# A nanobody against the molybdopterin synthase sulfur carrier subunit

The nanobody covers a patch of strands and adjoining loops on the molybdopterin synthase sulfur carrier subunit from Gammaproteobacteria. Aromatic and aliphatic side chains share this surface with lysines and an aspartate. All structures and binding outcomes here are computed, and none has been checked by experiment.

Target: MHQTIEITVHYFAKLRDLTNKEKESIEIAIESTPKDIYKQLNEMYGLPDNPNLKIAINDSFASWESELQDKDKLVFIPPVTGG

Starting nanobody: QVQLVESGGGLVQPRGSLRLSCAASGFNEYILKMSWYRQAPGKEREMVSTISGFFGSINYSDSVKGRFTISRDNAKNTVYLHMNSLKPEDTAVYYCNAEFETGSPWGQGTQVTVSS

The predicted pose of the binder on its target:
Amino acid sequence: MHQTIEITVHYFAKLRDLTNKEKESIEIAIESTPKDIYKQLNEMYGLPDNPNLKIAINDSFASWESELQDKDKLVFIPPVTGG
Amino acid sequence: QVQLVESGGGLVQPRGSLRLSCAASGFNEYILKMSWYRQAPGKEREMVSTISGFFGSINYSDSVKGRFTISRDNAKNTVYLHMNSLKPEDTAVYYCNAEFETGSPWGQGTQVTVSS
């Protein structure tokens, strides 16, 4: 029997445009990572293949391999362009 | 060089109000979070309020809830701390902090003194 957690993904810049959402709550397996989440979202919305994105969880920068916890907030951050 | 410049401190009577500002400049990164902290003489620096750069979350310490309000002007990269119903216990140097991927610089601080 598997366990799941609920997280909120916030969409910024191009991801907001591609998903047509500001945020959404998703139910995921325990021990899921931002890499796992991005793969699922890519399959769902047709997102860009692994660009130079940064990860933040709960107002802290994190890695693609960080383990997510119940009620975490997650954002994928594009690189800063032009000043 | 990242610069955080606090302003708006001063001397105020109890139950008075002040508005602090923190202007951020000199960076080429997104700001993950901006925060106000304070340090009274002989005490540790403590969190007062935070505002998320991405998630819209605002947090307050229990000691200031209902009296202080944090807000952000994204066009100016400035956060404000609106302080109402001030008490002598709010006397402290107030510091601004901004969290970036590359570090979490502090401002120089601005003194708030609430005289009884």

Numbering runs sequentially along each chain and follows no antibody scheme. Every edit is to the nanobody, and each variant is compared with the parent, the best design up to that point.

## CDR1 and CDR3 near the target's Phe61

The first variant changes leucine 32 to tyrosine and glutamate 99 to asparagine. Leu32 rests against the target's Asp59, Ser60 and Phe61, while Glu99 only grazes Asp59. The pair is predicted to be very harmful, and the nanobody no longer docks convincingly. Tyrosine may be too bulky here, though either edit could be responsible.

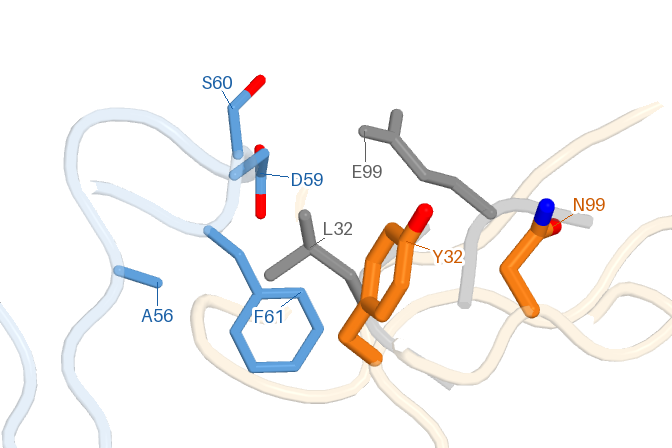
Leucine 32 to tyrosine and glutamate 99 to asparagine near the target's Asp59, Ser60 and Phe61, with old side chains gray, new ones orange and target residues blue. Throughout, dashed lines are the polar contacts of just the one model drawn; the discussion ignores those that don't recur across predictions.

Next, leucine 32 to valine trims the same side chain, alongside glutamate 101 to glycine. Glu101 lies against the target's Lys54 and Phe61 and forms a salt bridge with the lysine. Predicted affinity decreases sharply, with no reliable placement on the target. Glycine can supply neither the charge nor the packing, a plausible cause.

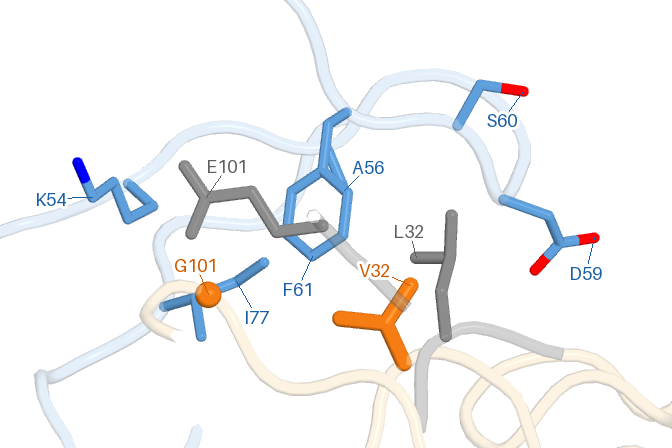
Leucine 32 to valine and glutamate 101 to glycine near the target's Lys54, Asp59 and Phe61.

## CDR1 and CDR2 around the target's Phe12

Glutamate 29 to phenylalanine comes with phenylalanine 54 to valine. Glu29 brushes the target's Val80, and Phe54 sits on its hydrophobic Phe12, Val75 and Ile77. This variant is predicted to bind far more weakly, and its position is again uncertain. Valine is probably too short to cover that patch.

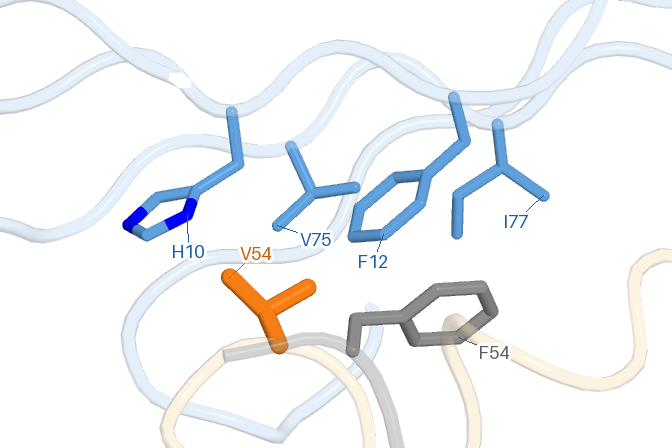
Phenylalanine 54 to valine beside the target's Phe12, Val75 and Ile77.

Isoleucine 31 to proline and glycine 53 to isoleucine alter two residues with no consistent target contact. Predicted affinity increases, and this variant becomes the parent. Pro31 stays clear of the target, Ile53 lightly touches the target's Phe12, and the nanobody's Ser57 loses a hydrogen bond to the target's Lys73. These contacts hardly explain the gain. Both edits restrict backbone motion, so they may steady the loops.

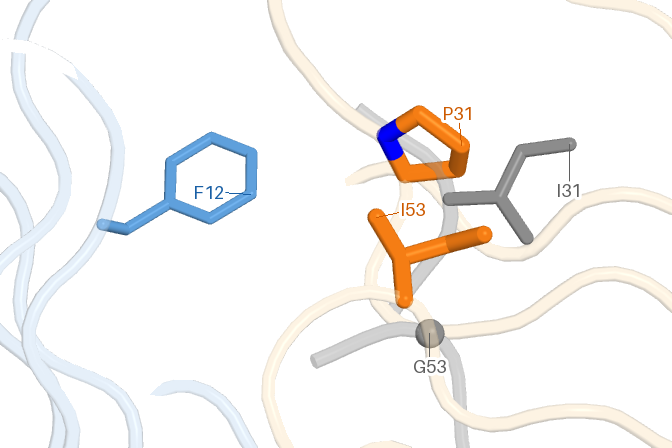
Glycine 53 to isoleucine and isoleucine 31 to proline, with the target's Phe12.

On the new parent, leucine 32 to histidine is paired with isoleucine 53 to methionine, changing the contact with the target's Asp59, Ser60 and Phe61 and the light touch on its Phe12. Together they are expected to hurt badly. His32 keeps Phe61 and hydrogen bonds to the Asp59 backbone, while Met53 still skims Phe12. The nanobody's Phe54 also reaches the target's Ala56 and Phe61, and the Ser57 hydrogen bond returns. The added contacts leave the loss unexplained, although burying a polar ring can be costly.

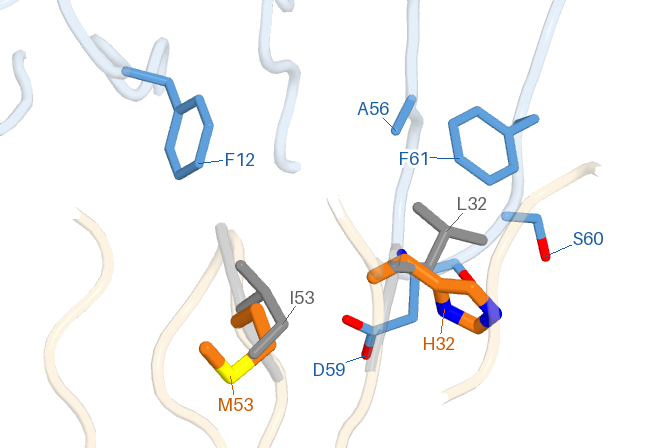
Leucine 32 to histidine and isoleucine 53 to methionine near the target's Phe12, Asp59 and Phe61.

## Around the target's Asp59 and the neighboring strand

Asparagine 28 to threonine accompanies serine 52 to glycine. Asn28 is marginally in contact with the target's Val80, and Ser52 hydrogen bonds to its Asp59. The combination is predicted to be harmless but no improvement, so the parent stays. Thr28 grazes Val80 as before, and Gly52 loses the hydrogen bond. That bond may be worth little, since water can also satisfy an exposed aspartate.

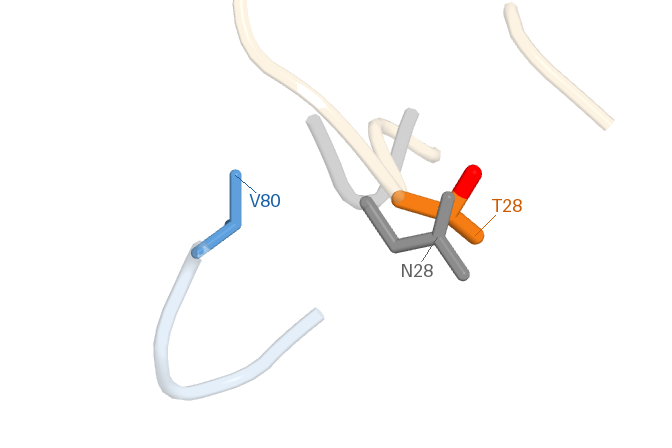
Asparagine 28 to threonine beside the target's Val80.

Leucine 32 to arginine and phenylalanine 54 to glutamine replace the residues covering the target's Phe61 and its Phe12 patch, respectively. The result is predicted to bind much worse, with no dependable docking. Arginine might in principle pair with the target's Asp59, but putting polar groups on both hydrophobic surfaces probably costs too much.

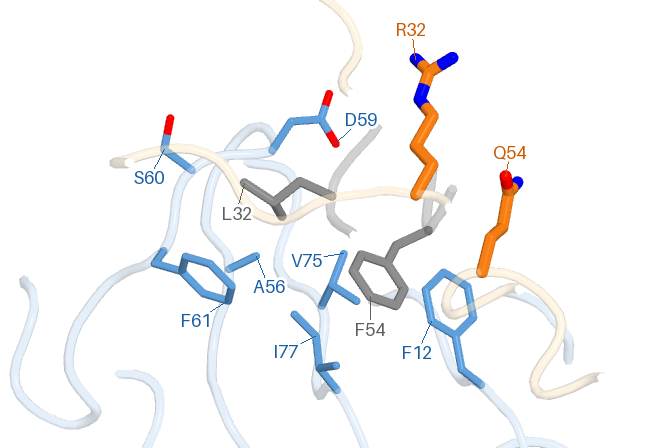
Phenylalanine 54 to glutamine and leucine 32 to arginine near the target's Phe12, Asp59, Phe61, Val75 and Ile77.

The following variant takes phenylalanine 54 to tyrosine and phenylalanine 55 to methionine. Beside Phe54 and its hydrophobic patch, Phe55 lies across the target's His10, Asn58, Asp59, Lys73, Leu74 and Val75. Predicted affinity decreases. Tyr54 keeps the old partners, but Met55 holds only His10, Asp59 and Lys73, and the nanobody's Tyr30 leaves the target's Phe12. A flexible chain seems to fill the site less well than a flat ring, though the new hydroxyl at 54 may also contribute.

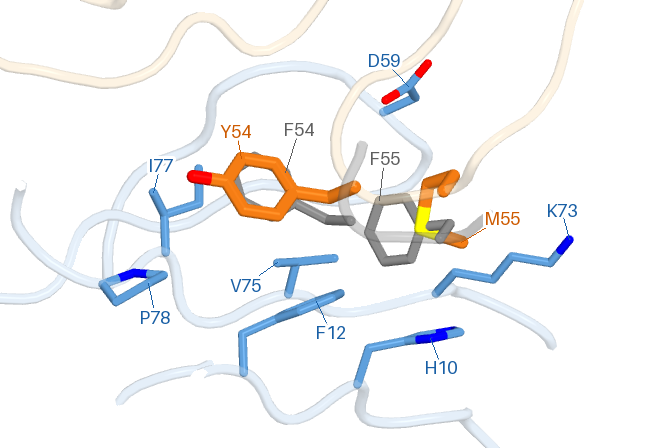
Phenylalanine 55 to methionine and phenylalanine 54 to tyrosine near the target's His10, Phe12, Lys73, Val75 and Ile77.

Leucine 32 to phenylalanine is tried with lysine 33 to arginine. Leu32 spans the target's Asp59 through Phe61, whereas Lys33 just reaches Asp59. This design is predicted to bind more weakly. Phe32 keeps Asp59 and Phe61, Arg33 forms a salt bridge with Asp59, and the nanobody's Phe27 settles on the target's Val80. The contacts do not account for the decline, but it fits the idea that position 32 has limited room.

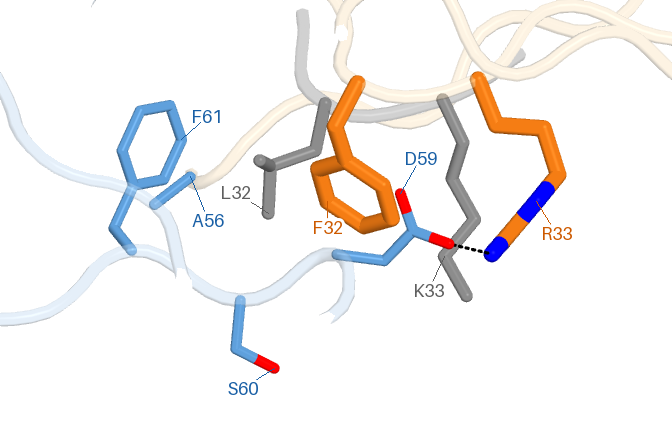
Leucine 32 to phenylalanine and lysine 33 to arginine near the target's Asp59, Ser60 and Phe61.

Glutamate 29 to lysine reverses a charge at the edge of the target's Val80, while phenylalanine 55 to asparagine replaces the ring between its His10 and Lys73. The edits are predicted to be very harmful, leaving no trustworthy bound arrangement. Since Phe55 makes much broader contact than Glu29, the small, polar asparagine is the likelier cause.

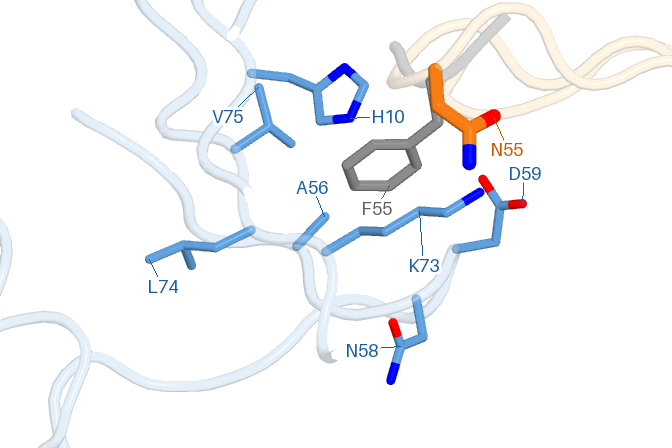
Phenylalanine 55 to asparagine, laid onto the parent's pose, near the target's His10, Asn58, Asp59, Lys73 and Val75.

Phenylalanine 54 to leucine and phenylalanine 55 to tyrosine change the residues on the target's Phe12 patch and in the adjacent His10 site. Predicted affinity decreases steeply. Leu54 retains the target's Phe12, Val75 and Ile77. Tyr55 hydrogen bonds to the target backbone at Ala56, Asn58 and Lys73 but no longer lies against Leu74. Those bonds may not repay stripping water from the hydroxyl, and leucine offers less surface than a ring.

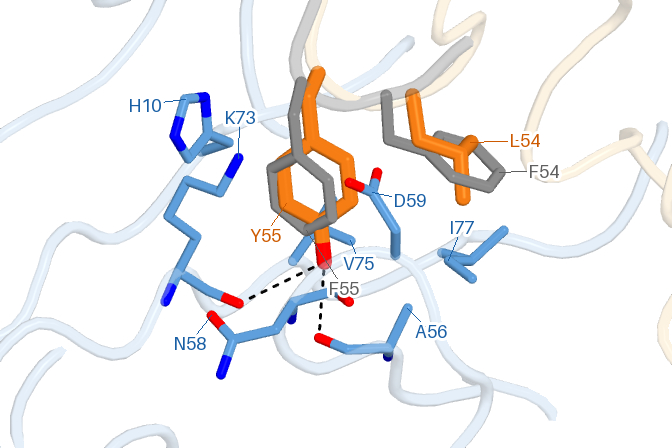
Phenylalanine 55 to tyrosine and phenylalanine 54 to leucine near the target's His10, Ala56, Asn58, Lys73, Val75 and Ile77.

## CDR1 between the target's Val80 and Phe61

Asparagine 28 to threonine and leucine 32 to valine now appear together, one at the fringe of the target's Val80 and the other on its Asp59, Ser60 and Phe61. The variant is predicted to bind more tightly and becomes the parent. Thr28 remains peripheral, Val32 keeps Asp59 and Phe61 while releasing Ser60, and the nanobody's Phe27 comes to rest on Val80. A smaller residue may let CDR1 seat better, although neither edit is tested alone. Valine's acceptance here also points to the loss of Glu101 as the problem in the second variant.

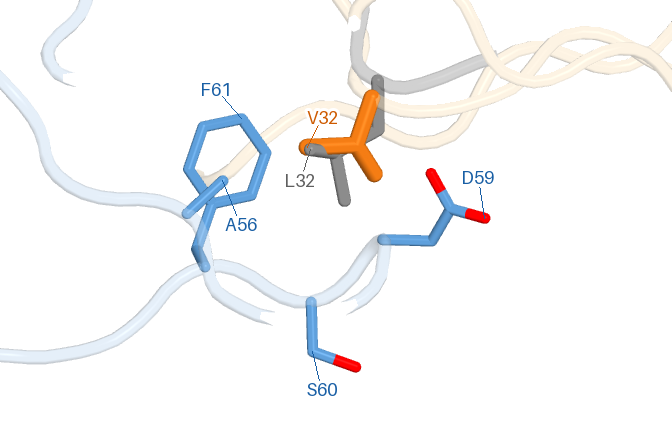
Leucine 32 to valine near the target's Ala56, Asp59, Ser60 and Phe61.

## CDR2 and the rim near the target's Lys73

Phenylalanine 54 to serine is combined with serine 57 to leucine. Phe54 still covers the target's Phe12, Val75 and Ile77, and Ser57 now only skims its Asp59. The pair is expected to hurt greatly. The nanobody shifts, with Ser54 moving to the target's His10 and Leu57 meeting Asp59 and Lys73. Ile53 takes over the vacated hydrophobic patch, while Phe55 loses the target's His10, Asn58 and Asp59. This suggests that the ring at 54 helps position the whole loop.

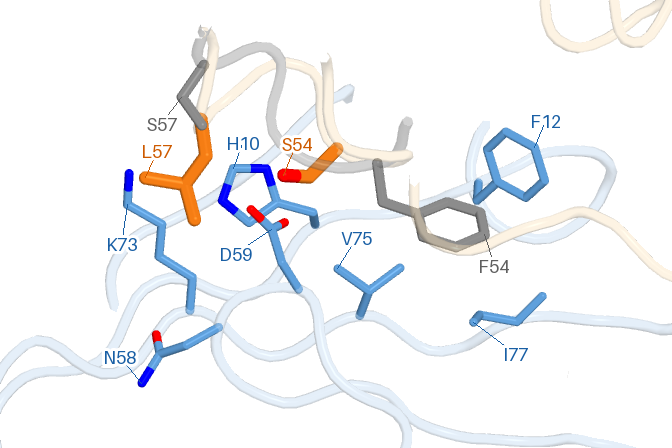
Phenylalanine 54 to serine and serine 57 to leucine near the target's His10, Phe12, Asp59, Lys73, Val75 and Ile77.

Serine 57 to threonine and glutamate 99 to aspartate involve residues that brush the target's Asp59 and Phe61, respectively. Predicted affinity is about unchanged, and the parent is kept. Thr57 grazes the target's Lys73, and Asp99 stays at the edge of Phe61. Conservative edits at such light contacts probably have little to disturb.

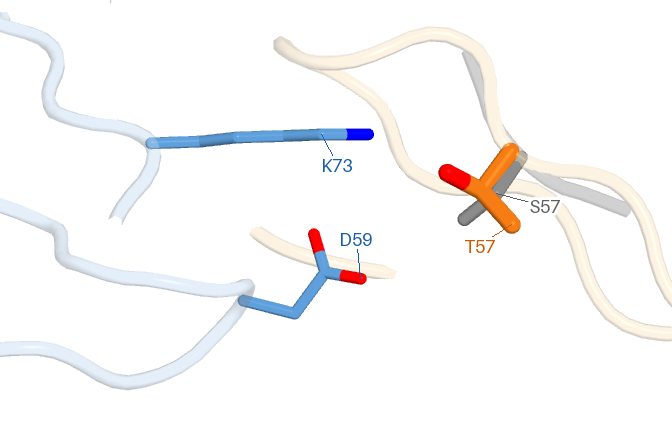
Serine 57 to threonine near the target's Asp59 and Lys73.

## The aromatic residues of CDR1 and CDR2

Phenylalanine 27 to glutamine goes with phenylalanine 55 to tyrosine. Phe27 leans on the target's Val80, and Phe55 occupies the site between its His10 and Lys73. This variant is predicted to bind far worse. Gln27 hardly reaches Val80, while Tyr55 hydrogen bonds to the target backbone at Asn58 and Lys73 but gives up Leu74 and Val75. As before, the hydroxyl seems to trade away nonpolar contact, though the missing ring at 27 may share the blame.

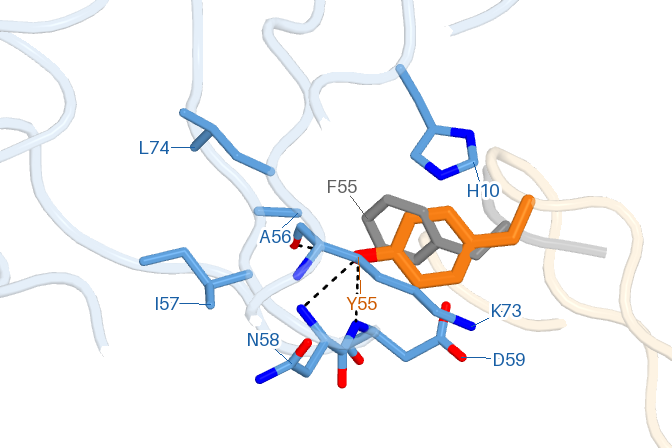
Phenylalanine 55 to tyrosine near the target's His10, Asn58, Asp59, Lys73 and Leu74.

Tyrosine 30 to aspartate is joined by phenylalanine 55 to isoleucine. Tyr30 covers the target's Phe12, Ile77 and Val80, and Phe55 fills its usual site beside the target's His10. The edits are predicted to be strongly harmful. Asp30 only skims the target's Phe61 and Val80, and Ile55 keeps just His10, Lys73 and Val75. The nanobody's Phe27 also loses its hold on Val80. A short acid likely suits that hydrophobic surface poorly, and isoleucine lacks the ring's reach.

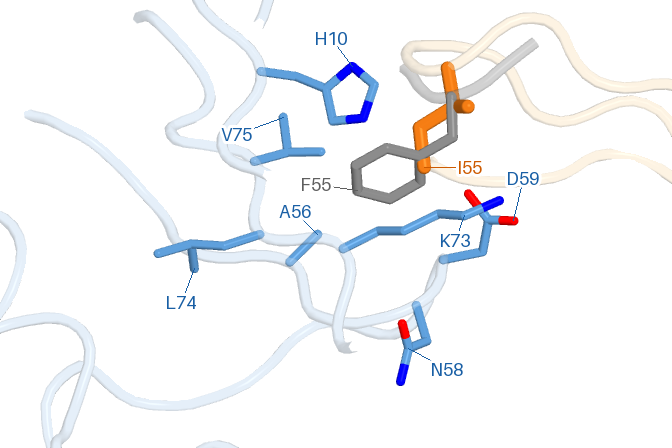
Phenylalanine 55 to isoleucine near the target's His10, Asn58, Asp59, Lys73, Leu74 and Val75.

## The resulting interface

The best design carries asparagine 28 to threonine, isoleucine 31 to proline, leucine 32 to valine and glycine 53 to isoleucine. It is predicted to bind far better than the starting nanobody, with moderate confidence in the modelled interface.

Final nanobody: QVQLVESGGGLVQPRGSLRLSCAASGFTEYPVKMSWYRQAPGKEREMVSTISIFFGSINYSDSVKGRFTISRDNAKNTVYLHMNSLKPEDTAVYYCNAEFETGSPWGQGTQVTVSS

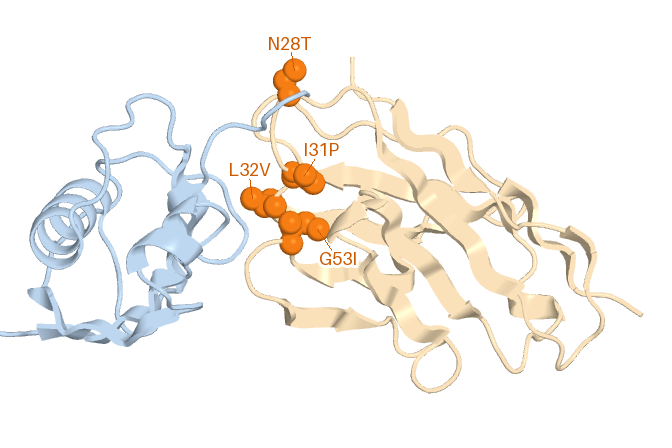
The whole final complex, with the target pale blue, the nanobody pale orange and side chains that differ from the start shown as orange spheres.

Because the edits come in pairs, individual preferences are inferences. The predictions favor phenylalanine at nanobody position 54, over the target's Phe12, Val75 and Ile77, and at 55, between its His10, Asn58 and Lys73. Every variant replacing either ring fares worse. The aromatic Tyr30 and Phe27 extend this nonpolar cover to the target's Val80.

Against the target's Phe61, the predictions favor a compact aliphatic residue such as valine at nanobody position 32, along with Glu101 to pair with the target's Lys54. Pro31 and Ile53 are favored together, perhaps for loop shape. Positions 28, 52, 57 and 99 appear to tolerate modest edits.

The edits to avoid are those that shrink the aromatic residues or add polarity to them, put a ring or a charge at 32, or remove the side chain at 101. In these models, extra hydrogen bonds and salt bridges do not make up for a poorer nonpolar fit.